Designing a minibinder against an Actinomycetota GFO/IDH/MocA-like oxidoreductase

The surface covered by the binder was a patchwork of helices and loops on a GFO/IDH/MocA-like oxidoreductase domain-containing protein from Actinomycetota. It included a loop early in the target sequence and, much later in the chain, two helical stretches joined by a proline-rich loop. The binder was a 68-residue minibinder with two helices. Every structure and binding outcome here was computed, and none was measured.

Target sequence: MNRAQGHAVFAYNNTDPQNIRNIAELGGGALMDIGCYPINVARMMFDAEPSDVHASIRRHPDFGTDVLTSAILDFDGRHATLTCSTQLEPDQRVHLLGTEGRLLVEIPFNIPPDQPTRILHTAGGTPPTAPRTEVIEVPAANQYRIQGELFSRAIRDGSPVPTPPDDALANMSVIERIFAIGDR

Starting binder: MKYYKVKTKKQKKLYLQAVLHFLQNQKDGVEQDMKDNPDDPEEIEFYKEALKYLEKEMDELIKEVKSL

Modelled complex:
């Protein structure tokens, strides 16, 4: 049986008060901007909605947006943890831990368009000081160019503008719960 | 998108804020694609049209968010 536990980090450093990501009234802050991706990964990984949520939030004193949000998503005894921030050194990772091994995704969210990324698979049953690890290289792709071209073609062809996936409301429900807990 | 109605004004505002950030990401993508393809004037013109559309939609959405 594959029983994964998850841990994710996603952070960057942006202090521009004109960027909508730093404007609270417009939905700015770490959780809305980048924390949604780890939440989505956790829900996908466990194919479920979390049964309980625990969270801690630090807000920017001037912007009011959350600059640091950490959460534990409980899926009936299985955990996914995340930390996201708008004002830390850039970093991202997803670490999946199971009874049969572990996976580390080094750049899970903001994949560079011109460089490959790595997934590290470490087999179960090896000592931590001598792990048996395979490197899975994921080739470079320019996601920003593909996204922009698809959107522009939809406008050109008179097609409806793409909207967020059907899953967005469920993801936003988790975000809402994290805010409710963290604002205590 | 699963479109069954959000039940509260707070949930509606949160959903519209998420749509606004989605549109911002689309705008960033179009701007990047323009930078990556400077040599095709017809394509650049289509990118400019897409940016105008996105800016208009985002402005309307910002007004709606602020009204909630």
């Amino acid at each position: 049986m594959n029983r994964a536990q998850g841990h994710a980090v996603f952070a960057y450093n942006n202090t521009d008060p004109q960027n909508i990501r730093n404007i609270a009234e417009l939905g700015g802050g770490a959780l809305m901007d980048i924390g949604c991706y780890p939440i989505n990964v956790a829900r996908m990984m466990f194919d479920a909605e979390p049964s309980d949520v625990h969270a801690s939030i630090r807000r920017h004193p001037d912007f009011g947006t959350d600059v640091l949000t950490s959460a534990i998503l409980d899926f009936d005894g299985r955990h996914a943890t995340l930390t996201c921030s708008t004002q830390l050194e850039p970093d991202q990772r997803v670490h999946l831990l199971g009874t049969e091994g572990r996976l580390l995704v080094e750049i899970p969210f903001n994949i560079p368009p011109d460089q490959p990324t790595r997934i590290l698979h470490t087999a179960g049953g090896t000592p931590p000081t001598a792990p048996r690890t395979e490197v899975i290289e994921v080739p470079a792709a320019n996601q920003y160019r593909i996204q922009g071209e698809l959107f522009s073609r939809a406008i050109r062809d008179g097609s409806p503008v793409p909207t967020p996936p059907d899953d967005a409301l469920a993801n936003m429900s988790v975000i809402e719960r994290i805010f409710a807990i963290g604002d205590r | 998108m699963k479109y069954y109605k959000v039940k509260t004004k707070k949930q509606k505002k949160l959903y519209l804020q998420a749509v606004l950030h989605f549109l911002q990401n689309q705008k960033d993508g179009v701007e990047q694609d323009m930078k990556d393809n400077p040599d095709d004037p017809e394509e650049i013109e289509f990118y400019k049209e897409a940016l105008k559309y996105l800016e208009k939609e985002m402005d309307e959405l910002i007004k709606e968010v602020k009204s909630l």

Each variant was made from the best design so far, called the template, and compared with it. Substitutions always refer to the binder.

1. The first variant combined V6M and H21Y. Val6, in a loop, only grazed target Leu169. His21, in the first helix, lay against target Ile20, Arg21 and Gly27 and hydrogen-bonded to the backbone of Leu26 and Gly27. The predicted affinity of this variant trailed the template's by a wide margin, and it was dropped. The complex could not be modelled reliably, so there were no new contacts to read. Tyrosine may have been too long to reproduce histidine's backbone bonds, although a contribution from V6M could not be excluded.

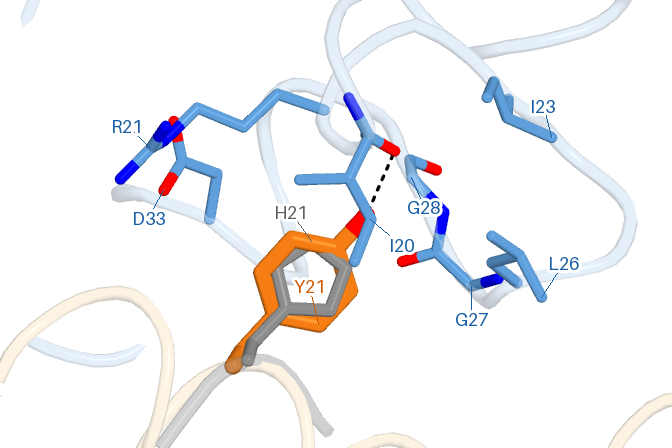
H21Y beside target Ile20, Arg21, Leu26 and Gly27, with the old side chain in gray, the new one in orange and target residues in blue. Each close-up shows one of several predicted models, with close polar atoms joined by dashes; a bond that most other predictions lack is treated as absent in the text.

2. Q26M changed a first-helix glutamine that rested on target Gln147 and Phe151. This variant was predicted to bind about as well as the template, which stayed in place. Met26 touched only Phe151, and binder Tyr53 also picked up that ring. A greasier side chain apparently offered no net advantage here.

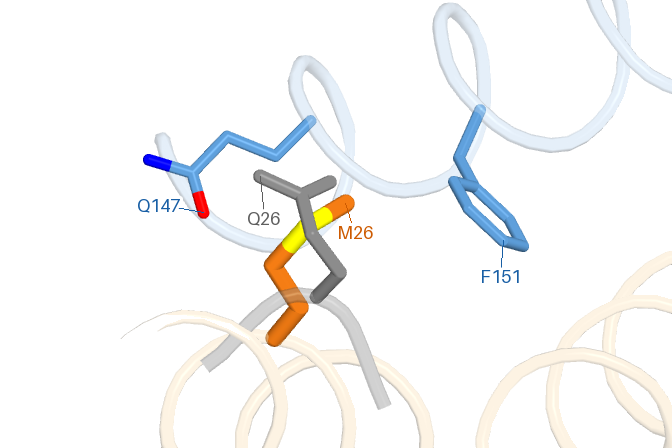
Q26M with target Gln147 and Phe151.

3. F46M replaced a second-helix phenylalanine that leaned on target Arg156. Its predicted effect was to strengthen binding, and the variant became the template. Met46 kept Arg156 and also reached Ser152 and Arg153. Elsewhere, binder Tyr4 gained target Met172 and Ser173, and binder Asp33 gained Gly148. A flexible methionine probably followed this helical surface, including the hydrocarbon stems of the arginines, better than a rigid ring could.

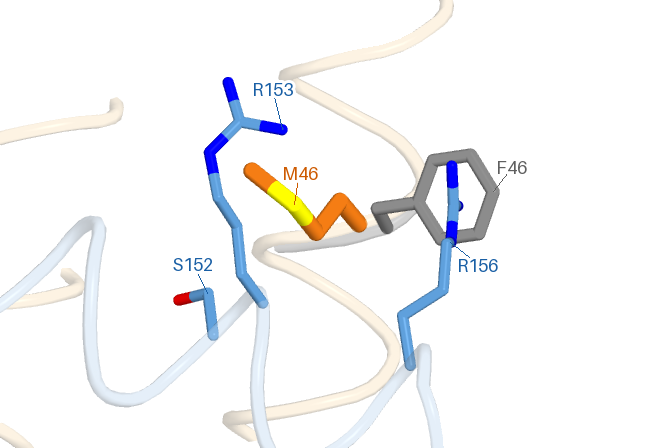
F46M with target Ser152, Arg153 and Arg156.

4. Q26M came next in combination with V65I. In this template, Gln26 sat on target Phe151, while Val65, late in the second helix, sat on target Leu26. With both substitutions, the binder appeared in the prediction to hold the target about as tightly, so neither was kept. Met26 touched Gln147 and Phe151, whereas Ile65 only brushed Glu25 and Leu26. Since Q26M had been neutral alone, V65I probably did little either.

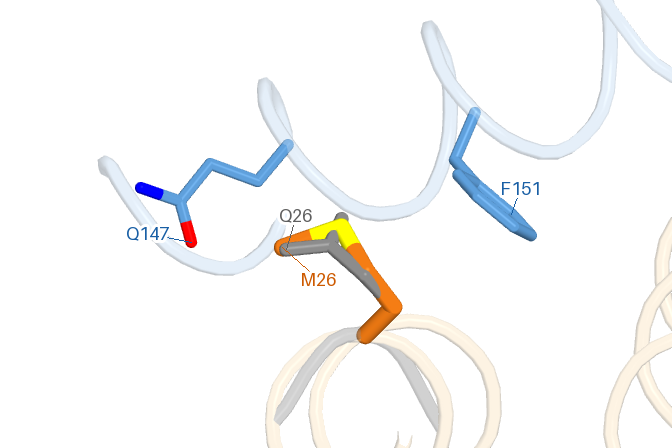
Q26M with target Gln147 and Phe151.

5. L20I was paired with E43V. Leu20, in the first helix, contacted target Leu26, and Glu43, in the second, lay close to the like charge of target Glu149. The pair seemed to leave predicted affinity intact, and the template was unchanged. The binder's new Ile20 made only marginal contact with target Ile20 and Leu26, while Val43 removed the charge conflict and settled against Arg145. Other contacts shuffled: binder Val19 and Leu23 gained target Pro164 and Phe151, respectively, but Tyr4 and Val30 lost their partners. Gains and losses may have cancelled.

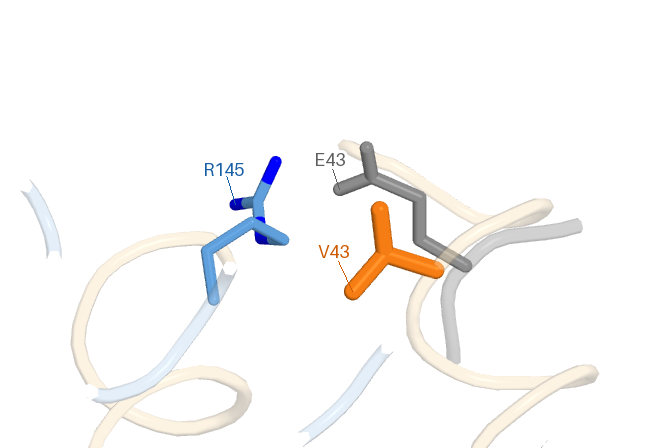
E43V near target Arg145, with the old binder laid onto the new pose.

6. F22W and Y47H changed an aromatic residue in each helix. Phe22 lay along the target loop of Pro162, Thr163 and Pro164, and Tyr47 touched target Ser152. The computed affinity conferred by the pair exceeded the template's, and both were carried forward. Trp22 kept the loop contacts and extended to Phe151. His47 retained Ser152, added a hydrogen bond to it and reached Glu149, although binder Asp33 lost its contacts with target Gly148 and the Glu149 backbone. The broader indole and the new hydrogen bond were both plausible reasons, but their effects were not separated.

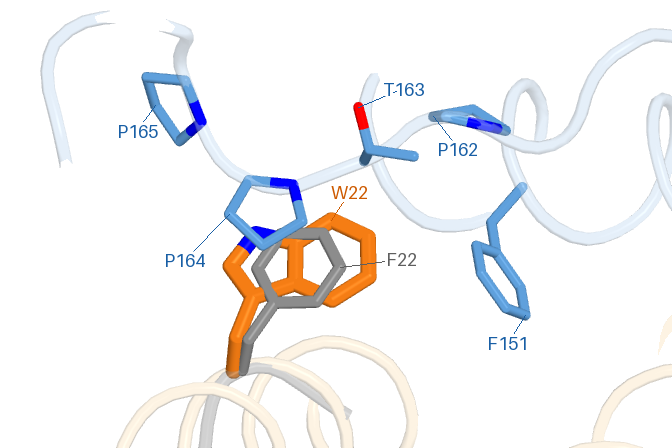
F22W with target Phe151 and the loop from Pro162 to Pro165.

7. L20I was combined this time with K66R. Leu20 now nestled against target Ile20 and Leu26, and Lys66, near the binder's C-terminus, against target Glu25 and Leu26. The verdict on this variant was much weaker predicted binding, and it was discarded. Arg66 formed a salt bridge with Glu25, but both substituted positions lost Leu26, and binder Ile20 scarcely reached target Ile20. Uncovering Leu26 from both sides may have cost more than an exposed salt bridge returned. L20I had been tolerated in variant 5, so it could not simply take the blame.

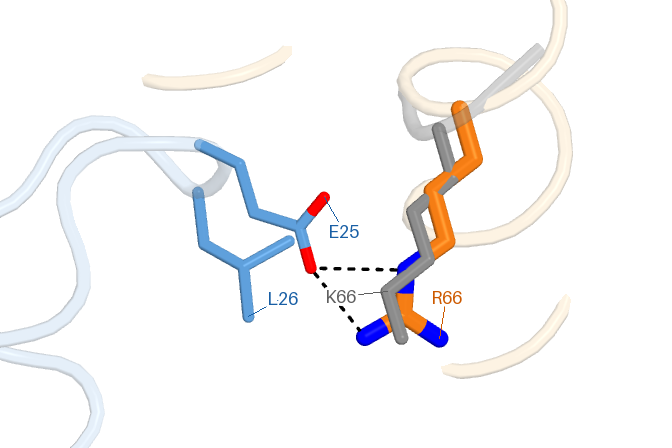
K66R with target Glu25 and Leu26.

8. H21N and A50S came together. His21 still had its packing and backbone hydrogen bonds at the early target loop, while Ala50, in the second helix, faced target Phe151 and Ser152. What the pair did in the prediction was weaken binding, so the template stood. Asn21 kept only the bond to the Gly27 backbone. Ser50 kept its neighbours, added Ile155 and hydrogen-bonded to Ser152. Losing the histidine ring was the more visible cost, though placing a hydroxyl beside hydrophobic residues might also have hurt.

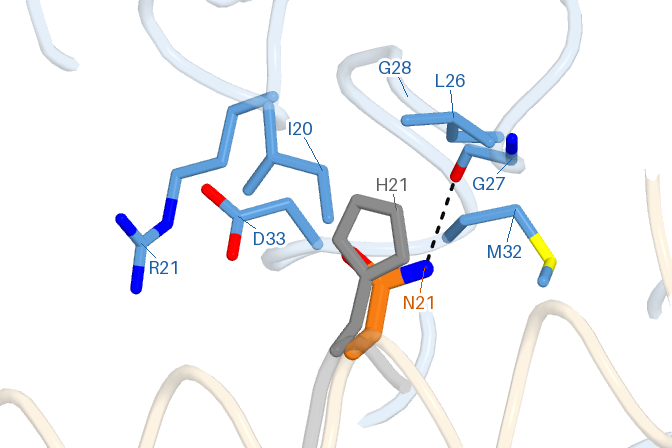
H21N with target Ile20, Arg21, Leu26 and Gly27.

9. L20E and E43I removed a hydrophobic side chain from one helix and added one to the other. Leu20 had covered target Ile20 and Leu26, and Glu43 had pressed against target Glu149 despite their shared charge. With these substitutions, the modelled binder held the target far less tightly, and neither was retained. Glu20 found no stable partner, Ile43 hardly met Glu149, and the binder shifted. Binder Gln17 lost target Glu25, Leu26 and Gly27, while new contacts formed around target Thr163, Ala168 and Leu169. A carboxylate facing a hydrophobic patch was the likelier culprit, especially as a similar substitution at position 43 had been tolerated in variant 5.

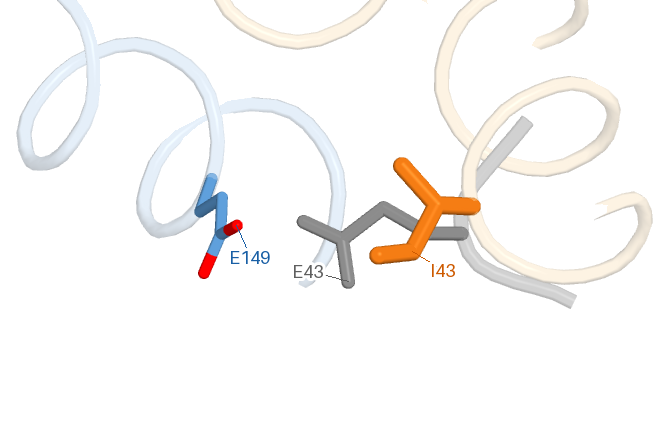
E43I near target Glu149, with the old binder laid onto the new pose.

10. Q26N and E42D each shortened a side chain by one carbon. Gln26 contacted target Phe151, and Glu42, in the second helix, was only just within reach of target Arg156. The pair seemed to leave computed affinity about where it was, and was not adopted. Asn26 kept Phe151 and hydrogen-bonded to Gln147, Asp42 remained peripheral, and binder Tyr53 lost Phe151. Position 26 thus looked permissive, with glutamine, methionine and asparagine all serving.

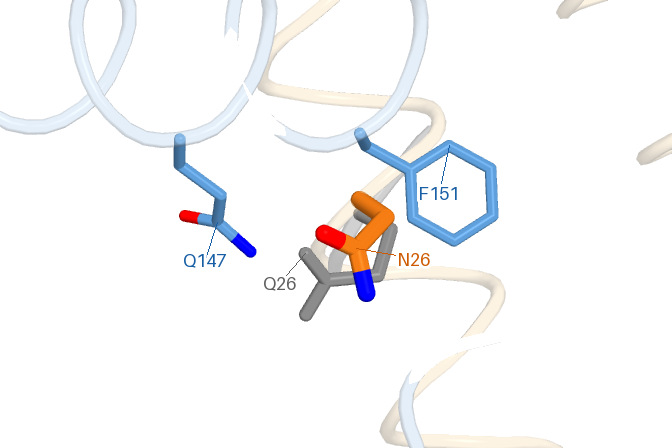
Q26N with target Gln147 and Phe151.

11. Q11A trimmed a first-helix glutamine that had only a glancing contact with target Glu176. Its predicted affinity fell short of the template's, so Gln11 stayed. Ala11 was similarly marginal, and the contacts did not explain the loss. A long polar side chain might have offered Glu176 an occasional hydrogen bond that alanine could not.

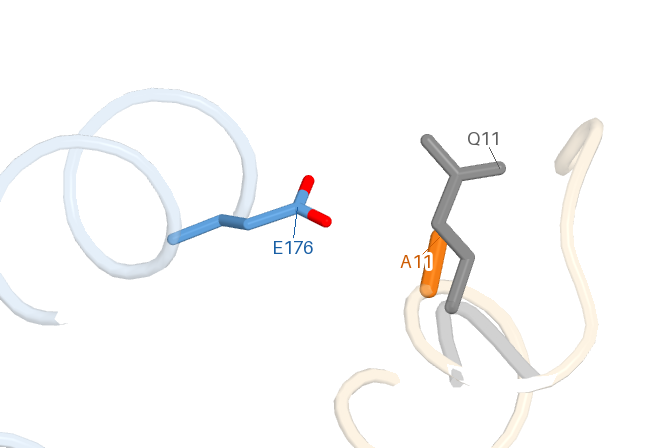
Q11A with target Glu176.

12. V30L was combined with V65I. Val30, in the first helix, lay over target Gly148, and Val65 against target Leu26. This variant was predicted to bind the target better, and it became the template with both substitutions. Leu30 stayed over Gly148, while Ile65 again only skimmed Glu25 and Leu26. Binder Asp40 and Glu43 gained salt bridges to target Arg145, and binder Asp33 was no longer close to target Glu149, although His47 lost its packing on Ser152 and Tyr53 lost Phe151. Leucine may have better filled the space above the glycine and adjusted how the helices sat. The neutral result of variant 4 pointed toward V30L, but it was never tested alone.

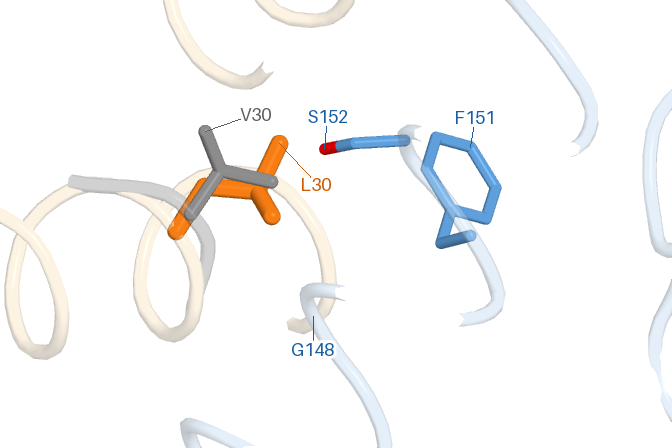
V30L with target Gly148, Phe151 and Ser152.

13. L54Y altered a second-helix leucine that packed against target Phe151. The computed effect was to weaken binding, and Leu54 was kept. Tyr54 still touched Phe151, but binder Gln26 moved from that ring to Tyr144, Trp22 lost Pro162, and Gln11 lost a hydrogen bond it made to Glu176 in this template. New contacts from binder Tyr4 and Asp33 apparently did not compensate. The bulkier ring probably crowded the side chains gathered around Phe151.

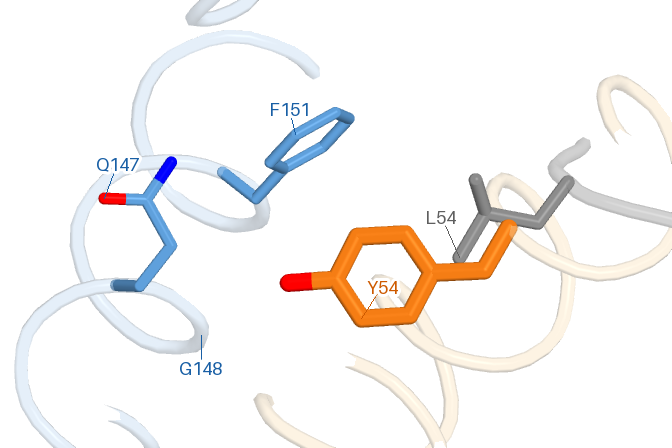
L54Y with target Gln147, Gly148 and Phe151.

14. H21S was made on its own, replacing the histidine that lay against target Ile20, Arg21 and Gly27 and bonded to the loop backbone. With serine there, the binder was predicted to grip less tightly, so His21 remained. Ser21 lost all those interactions and merely grazed target Met32 and Asp33. This isolated the value of histidine, and it agreed with the tyrosine and asparagine variants: the site seemed to need both a compact ring and well-placed hydrogen bonding.

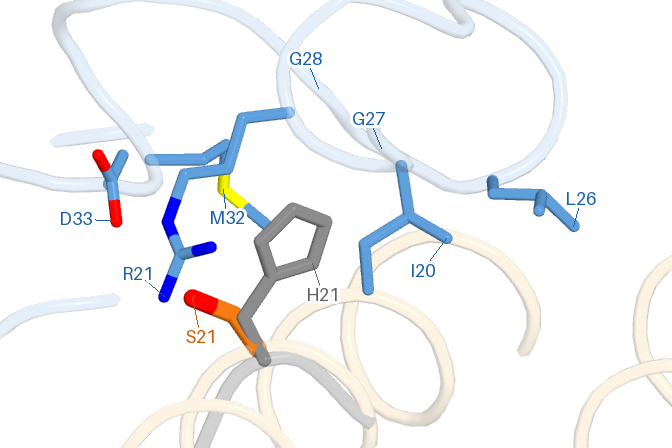
H21S with target Ile20, Arg21, Leu26, Gly27, Met32 and Asp33.

15. N25L was paired with Y53L. Asn25, in the first helix, hydrogen-bonded to target Arg21, and Tyr53, in the second, spanned target Ile155 and Val161. The pair seemed to diminish predicted affinity and was set aside. Leu25 had only faint contact with Arg21 and Tyr37, and Leu53 kept Val161 but lost Ile155. Binder Leu30 and Glu57 gained target Phe151 and Val161, respectively. Either the missing hydrogen bond or the shorter reach at position 53 could have been responsible.

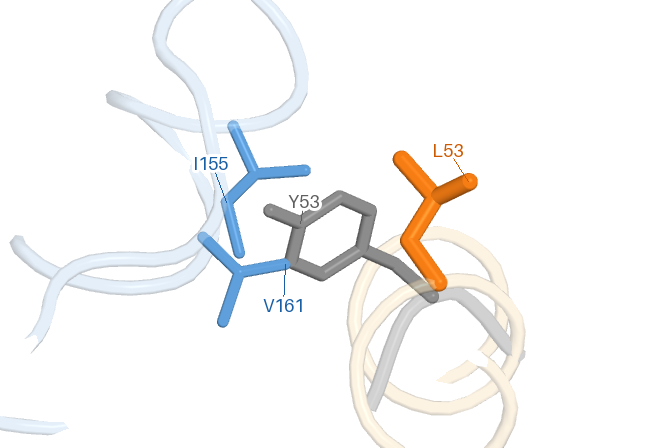
Y53L with target Ile155 and Val161.

The best design overall was variant 12, carrying F22W, V30L, F46M, Y47H and V65I. Its interface was modelled with confidence, and it was predicted to bind far better than the starting binder.

Final binder: MKYYKVKTKKQKKLYLQAVLHWLQNQKDGLEQDMKDNPDDPEEIEMHKEALKYLEKEMDELIKEIKSL

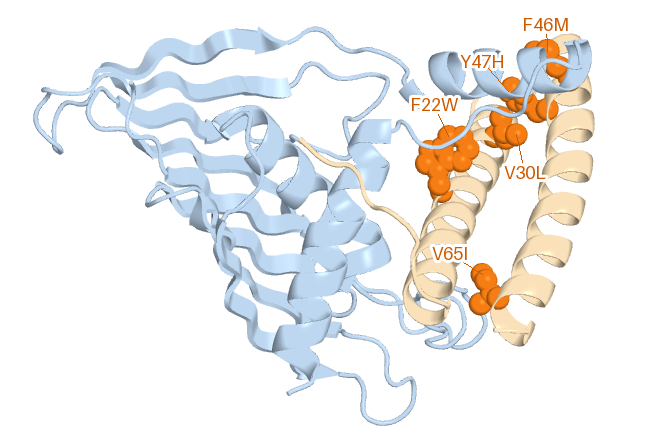
The final complex, with the target in pale blue, the binder in pale orange and side chains that differ from the start as orange spheres.

At the target's early loop, the predictions favored binder His21 for its ring packing and backbone hydrogen bonds, with Leu20 covering target Ile20 and Leu26. Binder Asn25 and Asp28 supplied polar partners for target Arg21. Around target Phe151 and the proline-rich loop, the preferred designs had a broad aromatic at binder position 22 and leucine at 54, with Tyr53 reaching Ile155 and Val161. Along the adjoining target helix, they had Leu30 over Gly148, a flexible Met46 beside Arg153 and Arg156, His47 bonded to Ser152, and acidic residues facing Arg145. Gln11 was worth keeping opposite target Glu176, whereas binder position 26 was forgiving.

The clearest things to avoid, according to the predictions, were serine at binder position 21, tyrosine at 54 and alanine at 11. Paired substitutions also argued, less directly, against other replacements for His21, a charge at position 20, loosening the cover over target Leu26, and exchanging both Asn25 and Tyr53 for leucine.